# Mutating a minibinder against a halobacterial MBL fold metallo-hydrolase

The target was an MBL fold metallo-hydrolase from Halobacteria, possibly one domain of the full protein: MPMKGDGTTEPRKIDDADDGVGWIAYPDEGMQRASHALATDAGTLLVDPVDADGVEELYADRGEVGGIAILLDRHVRDAEVFADRHDVPVYAPSWMNVDKKLDGSADPIEEFLADTDYDCIDLDVSVWDEAILTDGETLVVPEALGTVGYFCAGDEPIGVHPMLRLFPPRSLREYDTRRVRVGHGAGVAAETTMLIRDAVDNARRRLPKAYLGALRDLL

The starting design was a minibinder of 67 residues: ERRPLTERQKRKLREYLAERYGLSPDDPDIILHAGFFEALLAFGADLDAVFDMLQFEDEEAFDRRLQ

Co-folded model of the target and the binder:
């Protein structure tokens, strides 16, 4: 099975809740790339979107799309396809340089978010540029956390990205939200604070188990 | 597809990781990280997964960096 799918697929809706819906465009792919349509007072914000036939109908009843957001410097994904489809700008954090990967350019996400309850926060990790979004009820963490198997040590419901296990982003412990949406796999919406703290606090200690699990699963 | 790295490529991998972490290539944490990816490559892990974890777009980008 490929790590990134393409071609014919049957997209899967995930994380369907009052704050929005998510989807995995290629459910048979190894990376389980997840995207989200978030409800905001400035319109629906499509986060790190991956396109495939059938994706638009998964979020079409969630209101008019107001913008496309890129929250990780490696998650440009299909942003400009969606921006053209909906005739809206691509947004990214003002401190994140994604323009080299775009045909056009990104507007500062802070301008979109100014009329919403969402804050954009720099995760401040050394290995990549990553923004998280939160409105106090929903936390969006595009890469530092994930639920796909290779993020997770043993039975962890959510895990720290393998590249971050040695120096896990402890700031994630400070959020107390009802749910978390991630960029790889479905999110969690129960015991969210406890699960994130468990994953972060034990990321380094569980590294041998995570590596052995990844070797088993990826080989 | 097994892809064992040469000793030169292993050194280049450590240099790459050290740069991203702001550490020395000889730091024990860098050696641990590099060893994990070296094992995945040597034992035939899905190469697209390894390249993605290492933050490479594709095999060509990986090869160019370890050149």
């Amino acid at each position: 099975m490929p790590m990134k799918g393409d071609g014919t697929t049957e997209p899967r809706k995930i994380d369907d809740a009052d704050d929005g819906v998510g989807w995995i465009a290629y459910p048979d792919e190894g990376m389980q790339r997840a995207s989200h349509a978030l409800a905001t007072d400035a319109g629906t914000l499509l986060v790190d979107p991956v396109d495939a036939d059938g994706v638009e109908e998964l979020y079409a009843d969630r209101g008019e799309v107001g913008g496309i957001a890129i929250l990780l410097d490696r998650h440009v994904r299909d942003a400009e396809v969606f921006a053209d489809r909906h005739d809206v700008p691509v947004y990214a954090p003002s401190w994140m340089n994604v323009d080299k990967k775009l045909d056009g350019s990104a507007d500062p996400i802070e301008e979109f978010l100014a009329d919403t309850d969402y804050d954009c926060i720099d995760l401040d990790v050394s290995v990549w540029d990553e923004a998280i979004l939160t409105d106090g009820e929903t936390l969006v963490v595009p890469e530092a956390l994930g639920t796909v198997g290779y993020f997770c040590a043993g039975d962890e419901p959510i895990g720290v990205h393998p590249m971050l296990r040695l120096f896990p982003p402890r700031s994630l412990r400070e959020y107390d939200t009802r749910r978390v949406r991630v960029g790889h796999g479905a999110g969690v919406a129960a015991e969210t604070t406890m699960l994130i703290r468990d994953a972060v606090d034990n990321a380094r200690r569980r590294l041998p188990k995570a590596y052995l699990g990844a070797l088993r699963d990826l080989l | 597809e097994r892809r064992p790295l040469t000793e030169r490529q292993k050194r280049k991998l450590r240099e790459y990781l050290a740069e991203r972490y702001g550490l020395s290539p000889d730091d024990p944490d860098i050696i641990l990280h590099a060893g994990f990816f070296e094992a995945l490559l040597a034992f035939g892990a899905d190469l697209d997964a390894v390249f993605d974890m290492l933050q490479f777009e594709d095999e060509e980008a990986f090869d160019r960096r370890l050149q």

The site combined a hydrophobic stretch of the target, comprising P162, M163, L166 and F167, with a mostly helical surface running from L207 through Y211 and L215 to L219. The binder's first helix set Y21 against target V127, M163 and F167, and its second laid L32, F36, L40 and F43 along the helical surface. The third helix and its flanking loops reached target M3, M31, R74, W128 and Y150. Salt bridges joined binder D29 to target R204 and binder D52 to target R74.

All structures and outcomes here were computed, so statements about binding describe predicted interface quality, untested by experiment. Each design was made from the running best and compared with it, and all mutations were in the binder.

## D29I

In the starting design, D29 on the second helix lay against target L166 and paired with R204. Replacing it with isoleucine left the modelled interaction about as strong as before, and the mutation was not kept.

I29 still touched L166 but could not form the salt bridge. Elsewhere, binder M53 reached target L218, and binder E57 paired with target K101. Either the original salt bridge contributed little or these additions made up for it.

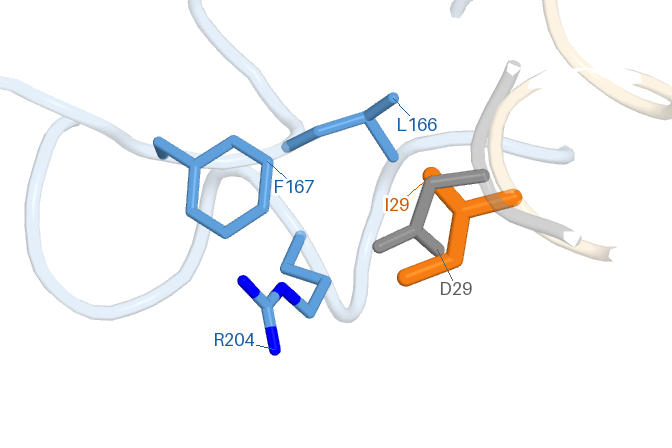
D29I is shown with the old side chain in gray, the new one in orange, and target L166, F167 and R204 in blue. The close-ups each come from a single predicted structure, whose polar contacts are dashed; the text follows the consensus of the predictions, so the two can differ.

## A45L

A45, in the loop between the second and third helices, rested against target L218 and L219. With leucine in its place, the predicted effect was strongly negative.

The binder could no longer be placed reliably on the target. A branched side chain may have been hard to fit where a methyl group had sat, although there were no dependable contacts to confirm this.

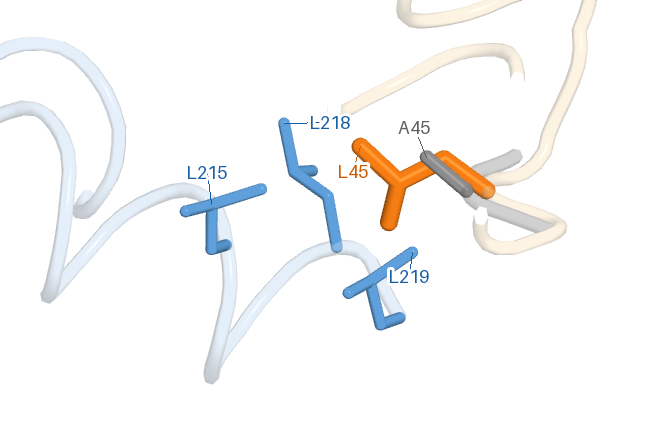
A45L is overlaid on the earlier design's pose, beside target L215, L218 and L219.

## F56Q

This design put glutamine in place of F56, a loop residue after the third helix that only grazed target R74. The modelled interaction became much weaker.

No convincing arrangement of the complex emerged, which so marginal a contact did not explain. The ring may have supported the binder's own structure, as aromatic residues often do.

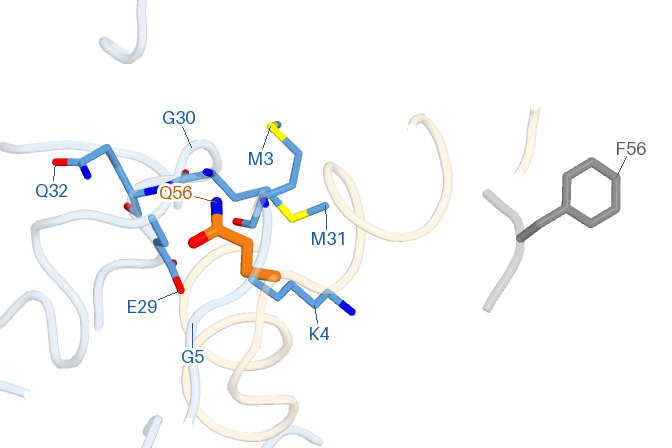
F56Q is superimposed on the earlier pose, with target residues including M3, K4 and M31.

## L32Q

L32, on the second helix, sat against target L207 and was changed to glutamine. The predicted effect was negative, so the starting design remained the running best.

The binder's position became uncertain. Glutamine is close to leucine in size, which suggested that the trouble lay in presenting a polar amide to a hydrocarbon surface.

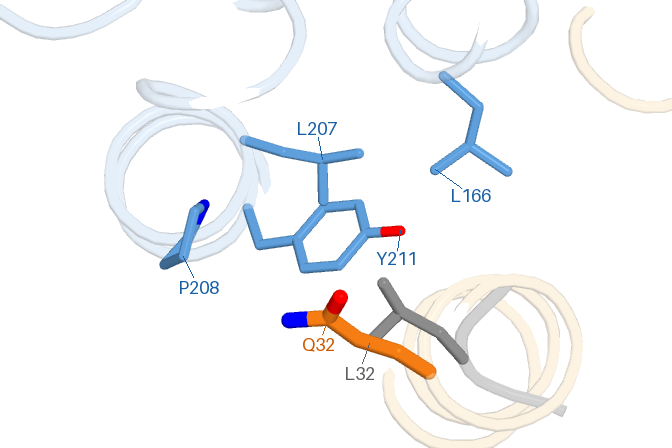
L32Q is shown among target L166, L207, P208 and Y211.

## A45M

Methionine was next to replace A45, the loop residue beside target L218 and L219. The predicted effect was essentially neutral, and alanine stayed.

M45 touched target Y150 instead of the leucines. Binder H33 lost its hydrogen bond to target Y211, and binder F43 came away from target L219. Size alone therefore seemed not to explain the leucine result: an unbranched, flexible chain could apparently find room in another direction, though with no net benefit.

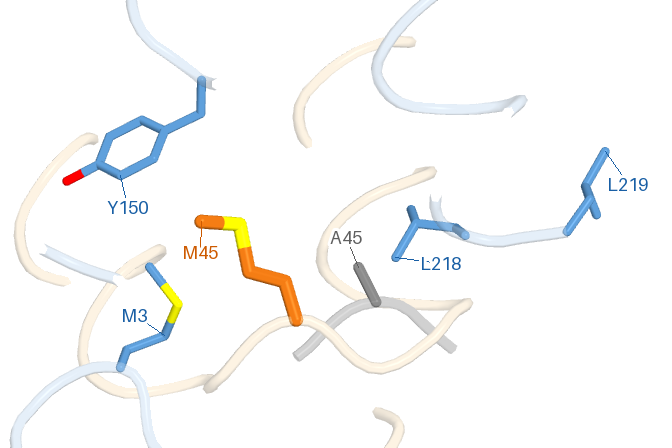
A45M appears with target M3, Y150, L218 and L219.

## L32H

Here histidine replaced L32, the binder's contact with target L207. The modelled interaction weakened, and the mutation was dropped.

As with glutamine, there was no trustworthy placement to inspect. Polar side chains of different shapes had now fared alike, pointing to a need for nonpolar surface at this position.

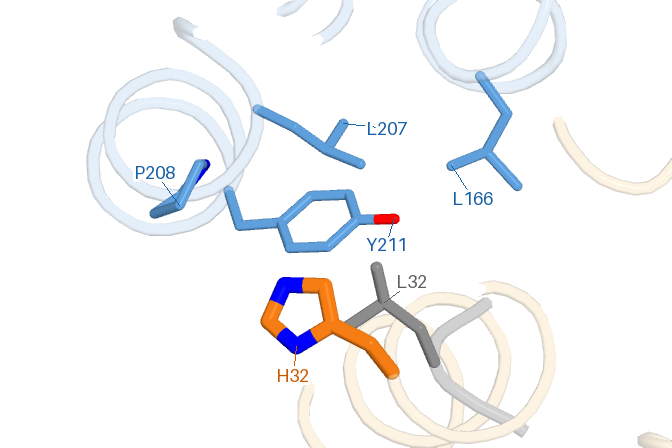
L32H is drawn beside target L166, L207, P208 and Y211.

## F36L, A45I and F56E

This design combined F36L on the second helix with the loop mutations A45I and F56E. F36 had lain against target Y211 and A214, A45 had met L218 and L219, and F56 had brushed R74. Together they had a large negative predicted effect.

The complex had no well-defined geometry, and no single mutation could be blamed. A branched residue at position 45 and a polar one at 56 both echoed earlier setbacks, so little could be concluded about F36L.

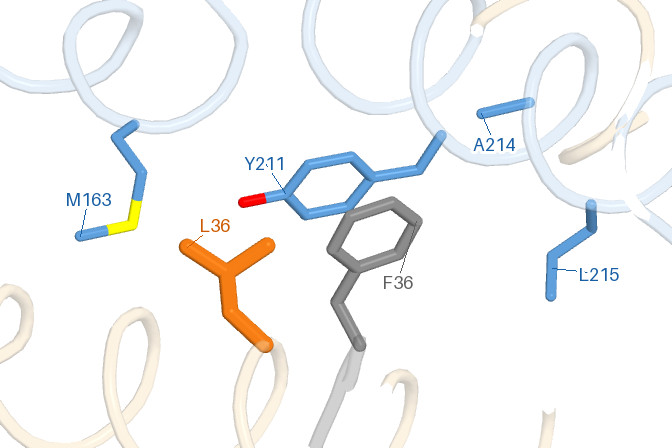
F36L is laid onto the earlier pose, near target M163, Y211, A214 and L215.

## A49V

A49, on the third helix, touched target M3 and L218. When it became valine, the modelled interaction grew stronger, and this design became the running best.

V49 lay against target M31 and L218. The second helix also gained contacts, with binder F36 reaching target L215 and binder L40 reaching L218. The extra methyl groups probably filled spare room between hydrophobic side chains and may have helped seat the neighbouring helix.

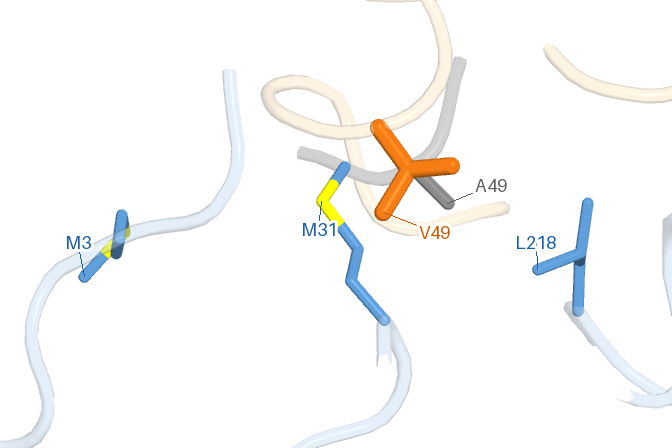
A49V is shown with target M3, M31 and L218.

## L32W, F36M and V49L

Three hydrophobic residues were exchanged at once through L32W, F36M and V49L. In the running best, L32 contacted target L207, F36 spanned Y211, A214 and L215, and V49 met M31 and L218. The modelled interaction hardly changed in strength, and none of the mutations was carried forward.

W32 covered target L207 and P208, M36 touched P208 and Y211, and L49 turned to M3 and Y150. Binder F37 and L40 both gained target Y211, but binder H33, L40 and F43 lost target M163, L218 and L219, respectively. The gains and losses appeared to cancel, possibly hiding a helpful mutation behind a harmful one.

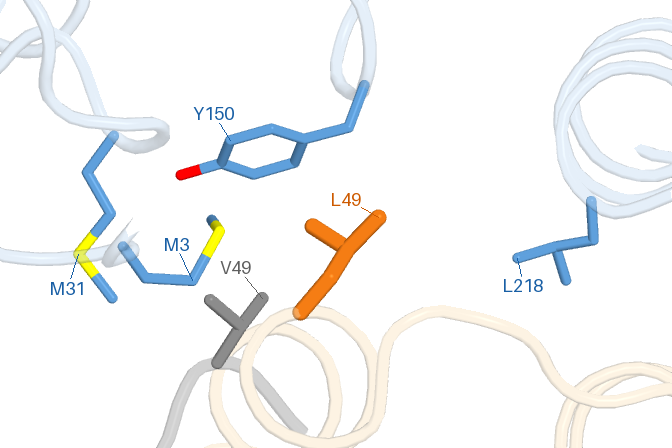
V49L is drawn among target M3, M31, Y150 and L218.

## F37V

F37 on the second helix, which leaned on target M163, was shortened to valine. This had a negative predicted effect, and phenylalanine was retained.

V37 made no consistent contact with the target. Binder Y21 traded target V127 for L166, while binder F36 lost target L215. Valine was probably too short to reach the methionine, whose polarizable sulfur makes a good partner for an aromatic ring.

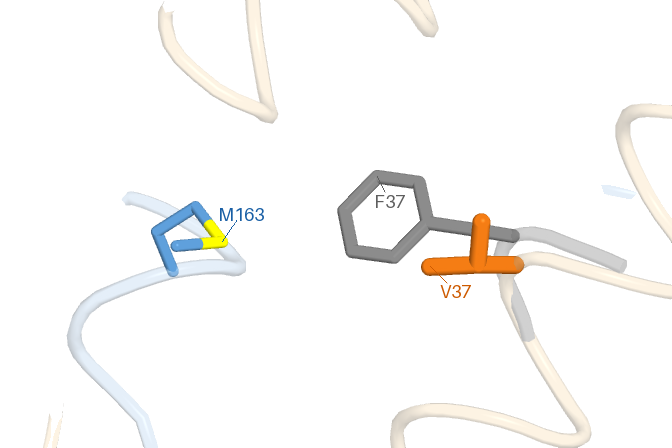
F37V is shown next to target M163.

## D48E

D48, on the third helix, only skimmed target M3 and M31 in the running best. Lengthening it to glutamate made no appreciable difference to the modelled interaction, so aspartate remained.

E48 made a glancing contact with target K4, without a salt bridge. Keeping the same charge at a lightly engaged position presumably changed little that mattered.

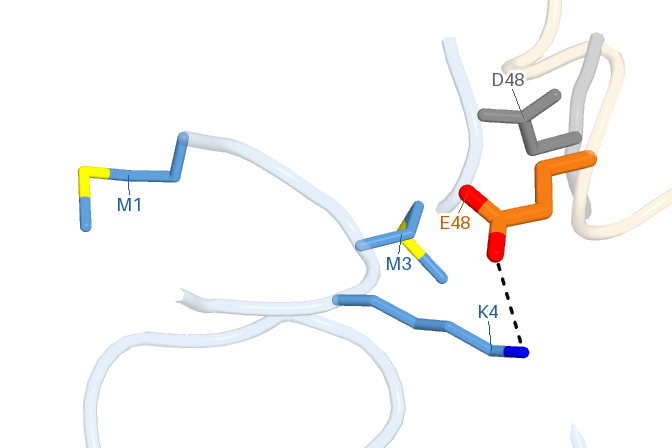
D48E appears alongside target M1, M3 and K4.

## H33I

Isoleucine replaced H33, a second-helix residue that contacted target M163 and L166 and hydrogen-bonded to Y211. The predicted effect was strongly positive, and H33I joined A49V in the running best.

I33 touched only target L166, and binder Q55 lost a hydrogen bond to target R74, so the contacts alone did not explain the gain. One possibility was that burying histidine in these hydrophobic surroundings cost more in lost hydration than its hydrogen bond repaid. Isoleucine would carry no such penalty.

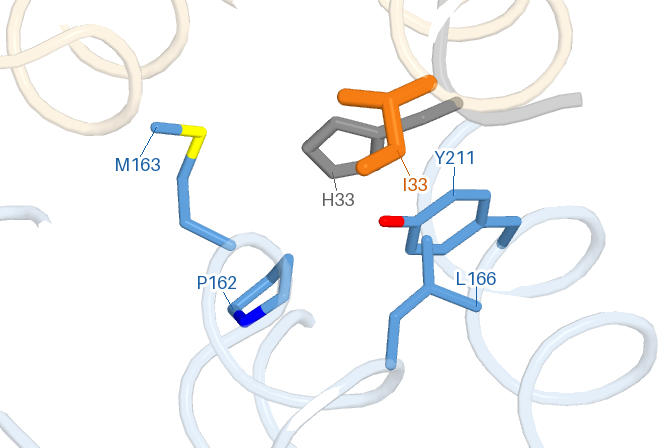
H33I is shown amid target P162, M163, L166 and Y211.

## Y21L, M53F and L54F

This design paired Y21L on the first helix with M53F and L54F on the third. Y21 had nestled against target V127, M163 and F167 and hydrogen-bonded to the M163 backbone. Binder M53 had met target Y150, H161 and P162, while binder L54 had scarcely reached M163. The modelled interaction weakened sharply, and all three mutations were discarded.

L21 only brushed the target and made no hydrogen bond. F53 kept the methionine's partners, F54 settled against target M163, and binder I33 gained target Y211. Losing the tyrosine was the most visible cost, but strain from the adjacent new rings could not be excluded.

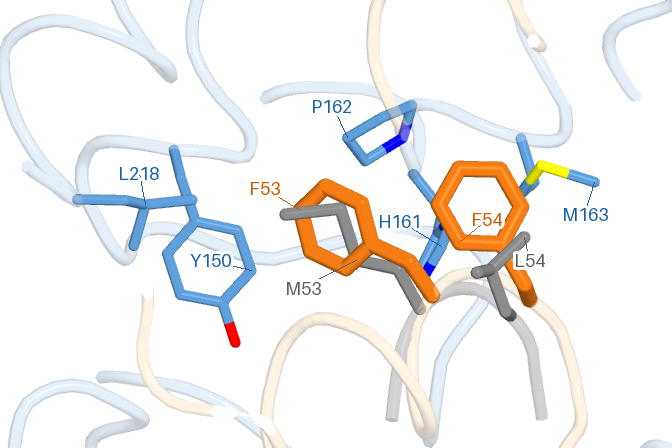
M53F and L54F are drawn with target Y150, H161, P162, M163 and L218.

## L23W, F36E and D46I

The loop mutations L23W and D46I accompanied F36E on the second helix. L23 had touched target F167, D46 had touched M3, and F36 had covered Y211, A214 and L215. The predicted effect was negative by a wide margin, leaving the running best unchanged.

No reliable binding geometry was found. Placing a carboxylate against the target's hydrophobic helix was a plausible cause, since burying an unpaired charge is costly, but either loop mutation could have contributed.

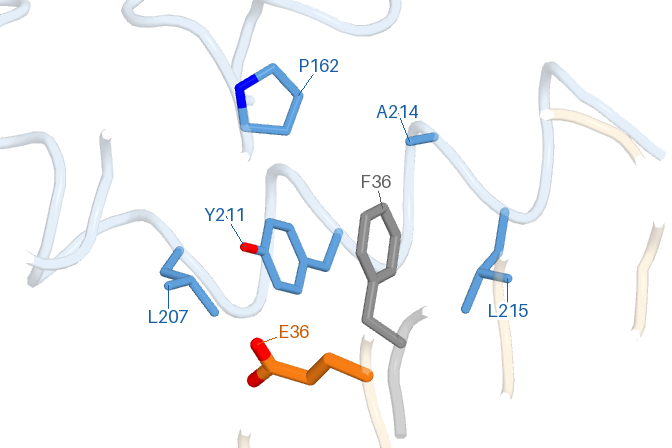
F36E is overlaid on the earlier pose, with target P162, L207, Y211, A214 and L215.

## T6S, L32F and F43N

T6S altered a loop residue with no persistent target contact. On the second helix, L32F and F43N changed the residues facing target L207 and L219, respectively. The modelled interaction became much stronger, and all three mutations entered the running best.

F32 spread across target L207, P208 and Y211, N43 still touched L219, and S6 remained unengaged. Binder Y21, I33 and L40 gained target L166, Y211 and L219, respectively. On the first helix, L17 lost target M163, and R20 gave up a backbone hydrogen bond to target S126 and its packing against V127.

The broader nonpolar face of F32 was an attractive explanation, consistent with the poor showing of glutamine and histidine. However, L32F was never tested alone, and tryptophan there had brought no net gain in a different combination.

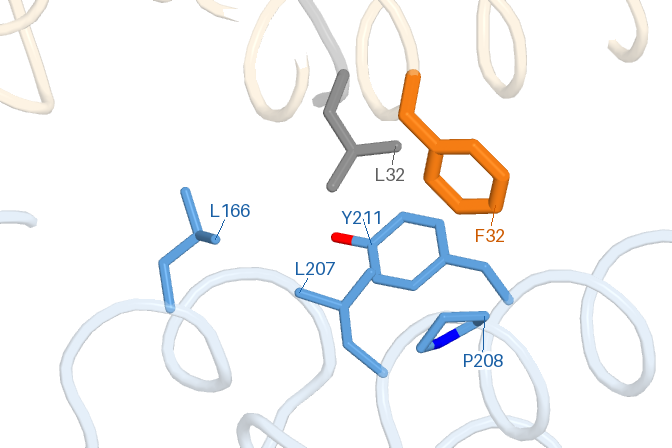
L32F is shown against target L166, L207, P208 and Y211.

## Q55V

Q55, in the loop after the third helix, contacted target R74, V127 and W128 and hydrogen-bonded to the V127 backbone. Changing it to valine had a negligible predicted effect, and glutamine was kept.

V55 held on to R74 and W128 but lost V127 and the hydrogen bond. Binder R20 regained its packing against target V127, binder M53 exchanged target Y150 for H161, and binder A39 lost target L215. The hydrogen bond seemed dispensable, or else was offset by this repacking.

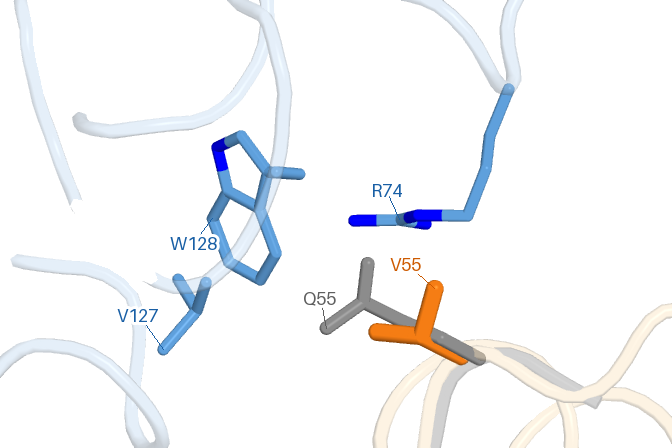
Q55V appears with target R74, V127 and W128.

## The final design: T6S, L32F, H33I, F43N and A49V

The best design overall carried these five mutations: ERRPLSERQKRKLREYLAERYGLSPDDPDIIFIAGFFEALLANGADLDVVFDMLQFEDEEAFDRRLQ

Its modelled interaction was much stronger than that of the starting design, and its interface was predicted with confidence.

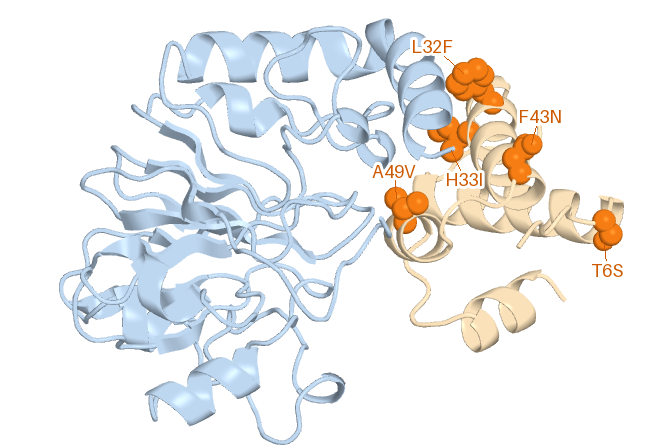
The whole final complex is shown with the target in pale blue, the binder in pale orange, and the side chains that differ from the start as orange spheres.

## What this target wanted from a binder

The predictions favored a hydrophobic face on the binder's second helix. Phenylalanine at 32 covered target L207, P208 and Y211, and isoleucine at 33 suited the surface around L166 and Y211 much better than histidine did. Binder F36 and L40 continued that face toward target L219, while position 37 did better with a ring that reached target M163 than with a short side chain.

Around this core, the favored design had valine at 49, filling the space among target M3, M31, Y150 and L218. It also kept tyrosine at 21, combining aromatic packing with a hydrogen bond to the target's M163 backbone. The polar residues at binder positions 29, 48 and 55 each tolerated the substitution tried, and the salt bridge from binder D52 to target R74 persisted but was never tested.

The predictions argued against polar residues at binder position 32, valine at 37, leucine at 45, where alanine sufficed, and glutamine in place of F56, despite that ring's slight contact. Less certainly, because they came in combinations, a charge at 36 and the loss of Y21 were also disfavored. Overall, predicted binding seemed to depend more on well-fitted nonpolar side chains than on preserving every hydrogen bond or salt bridge.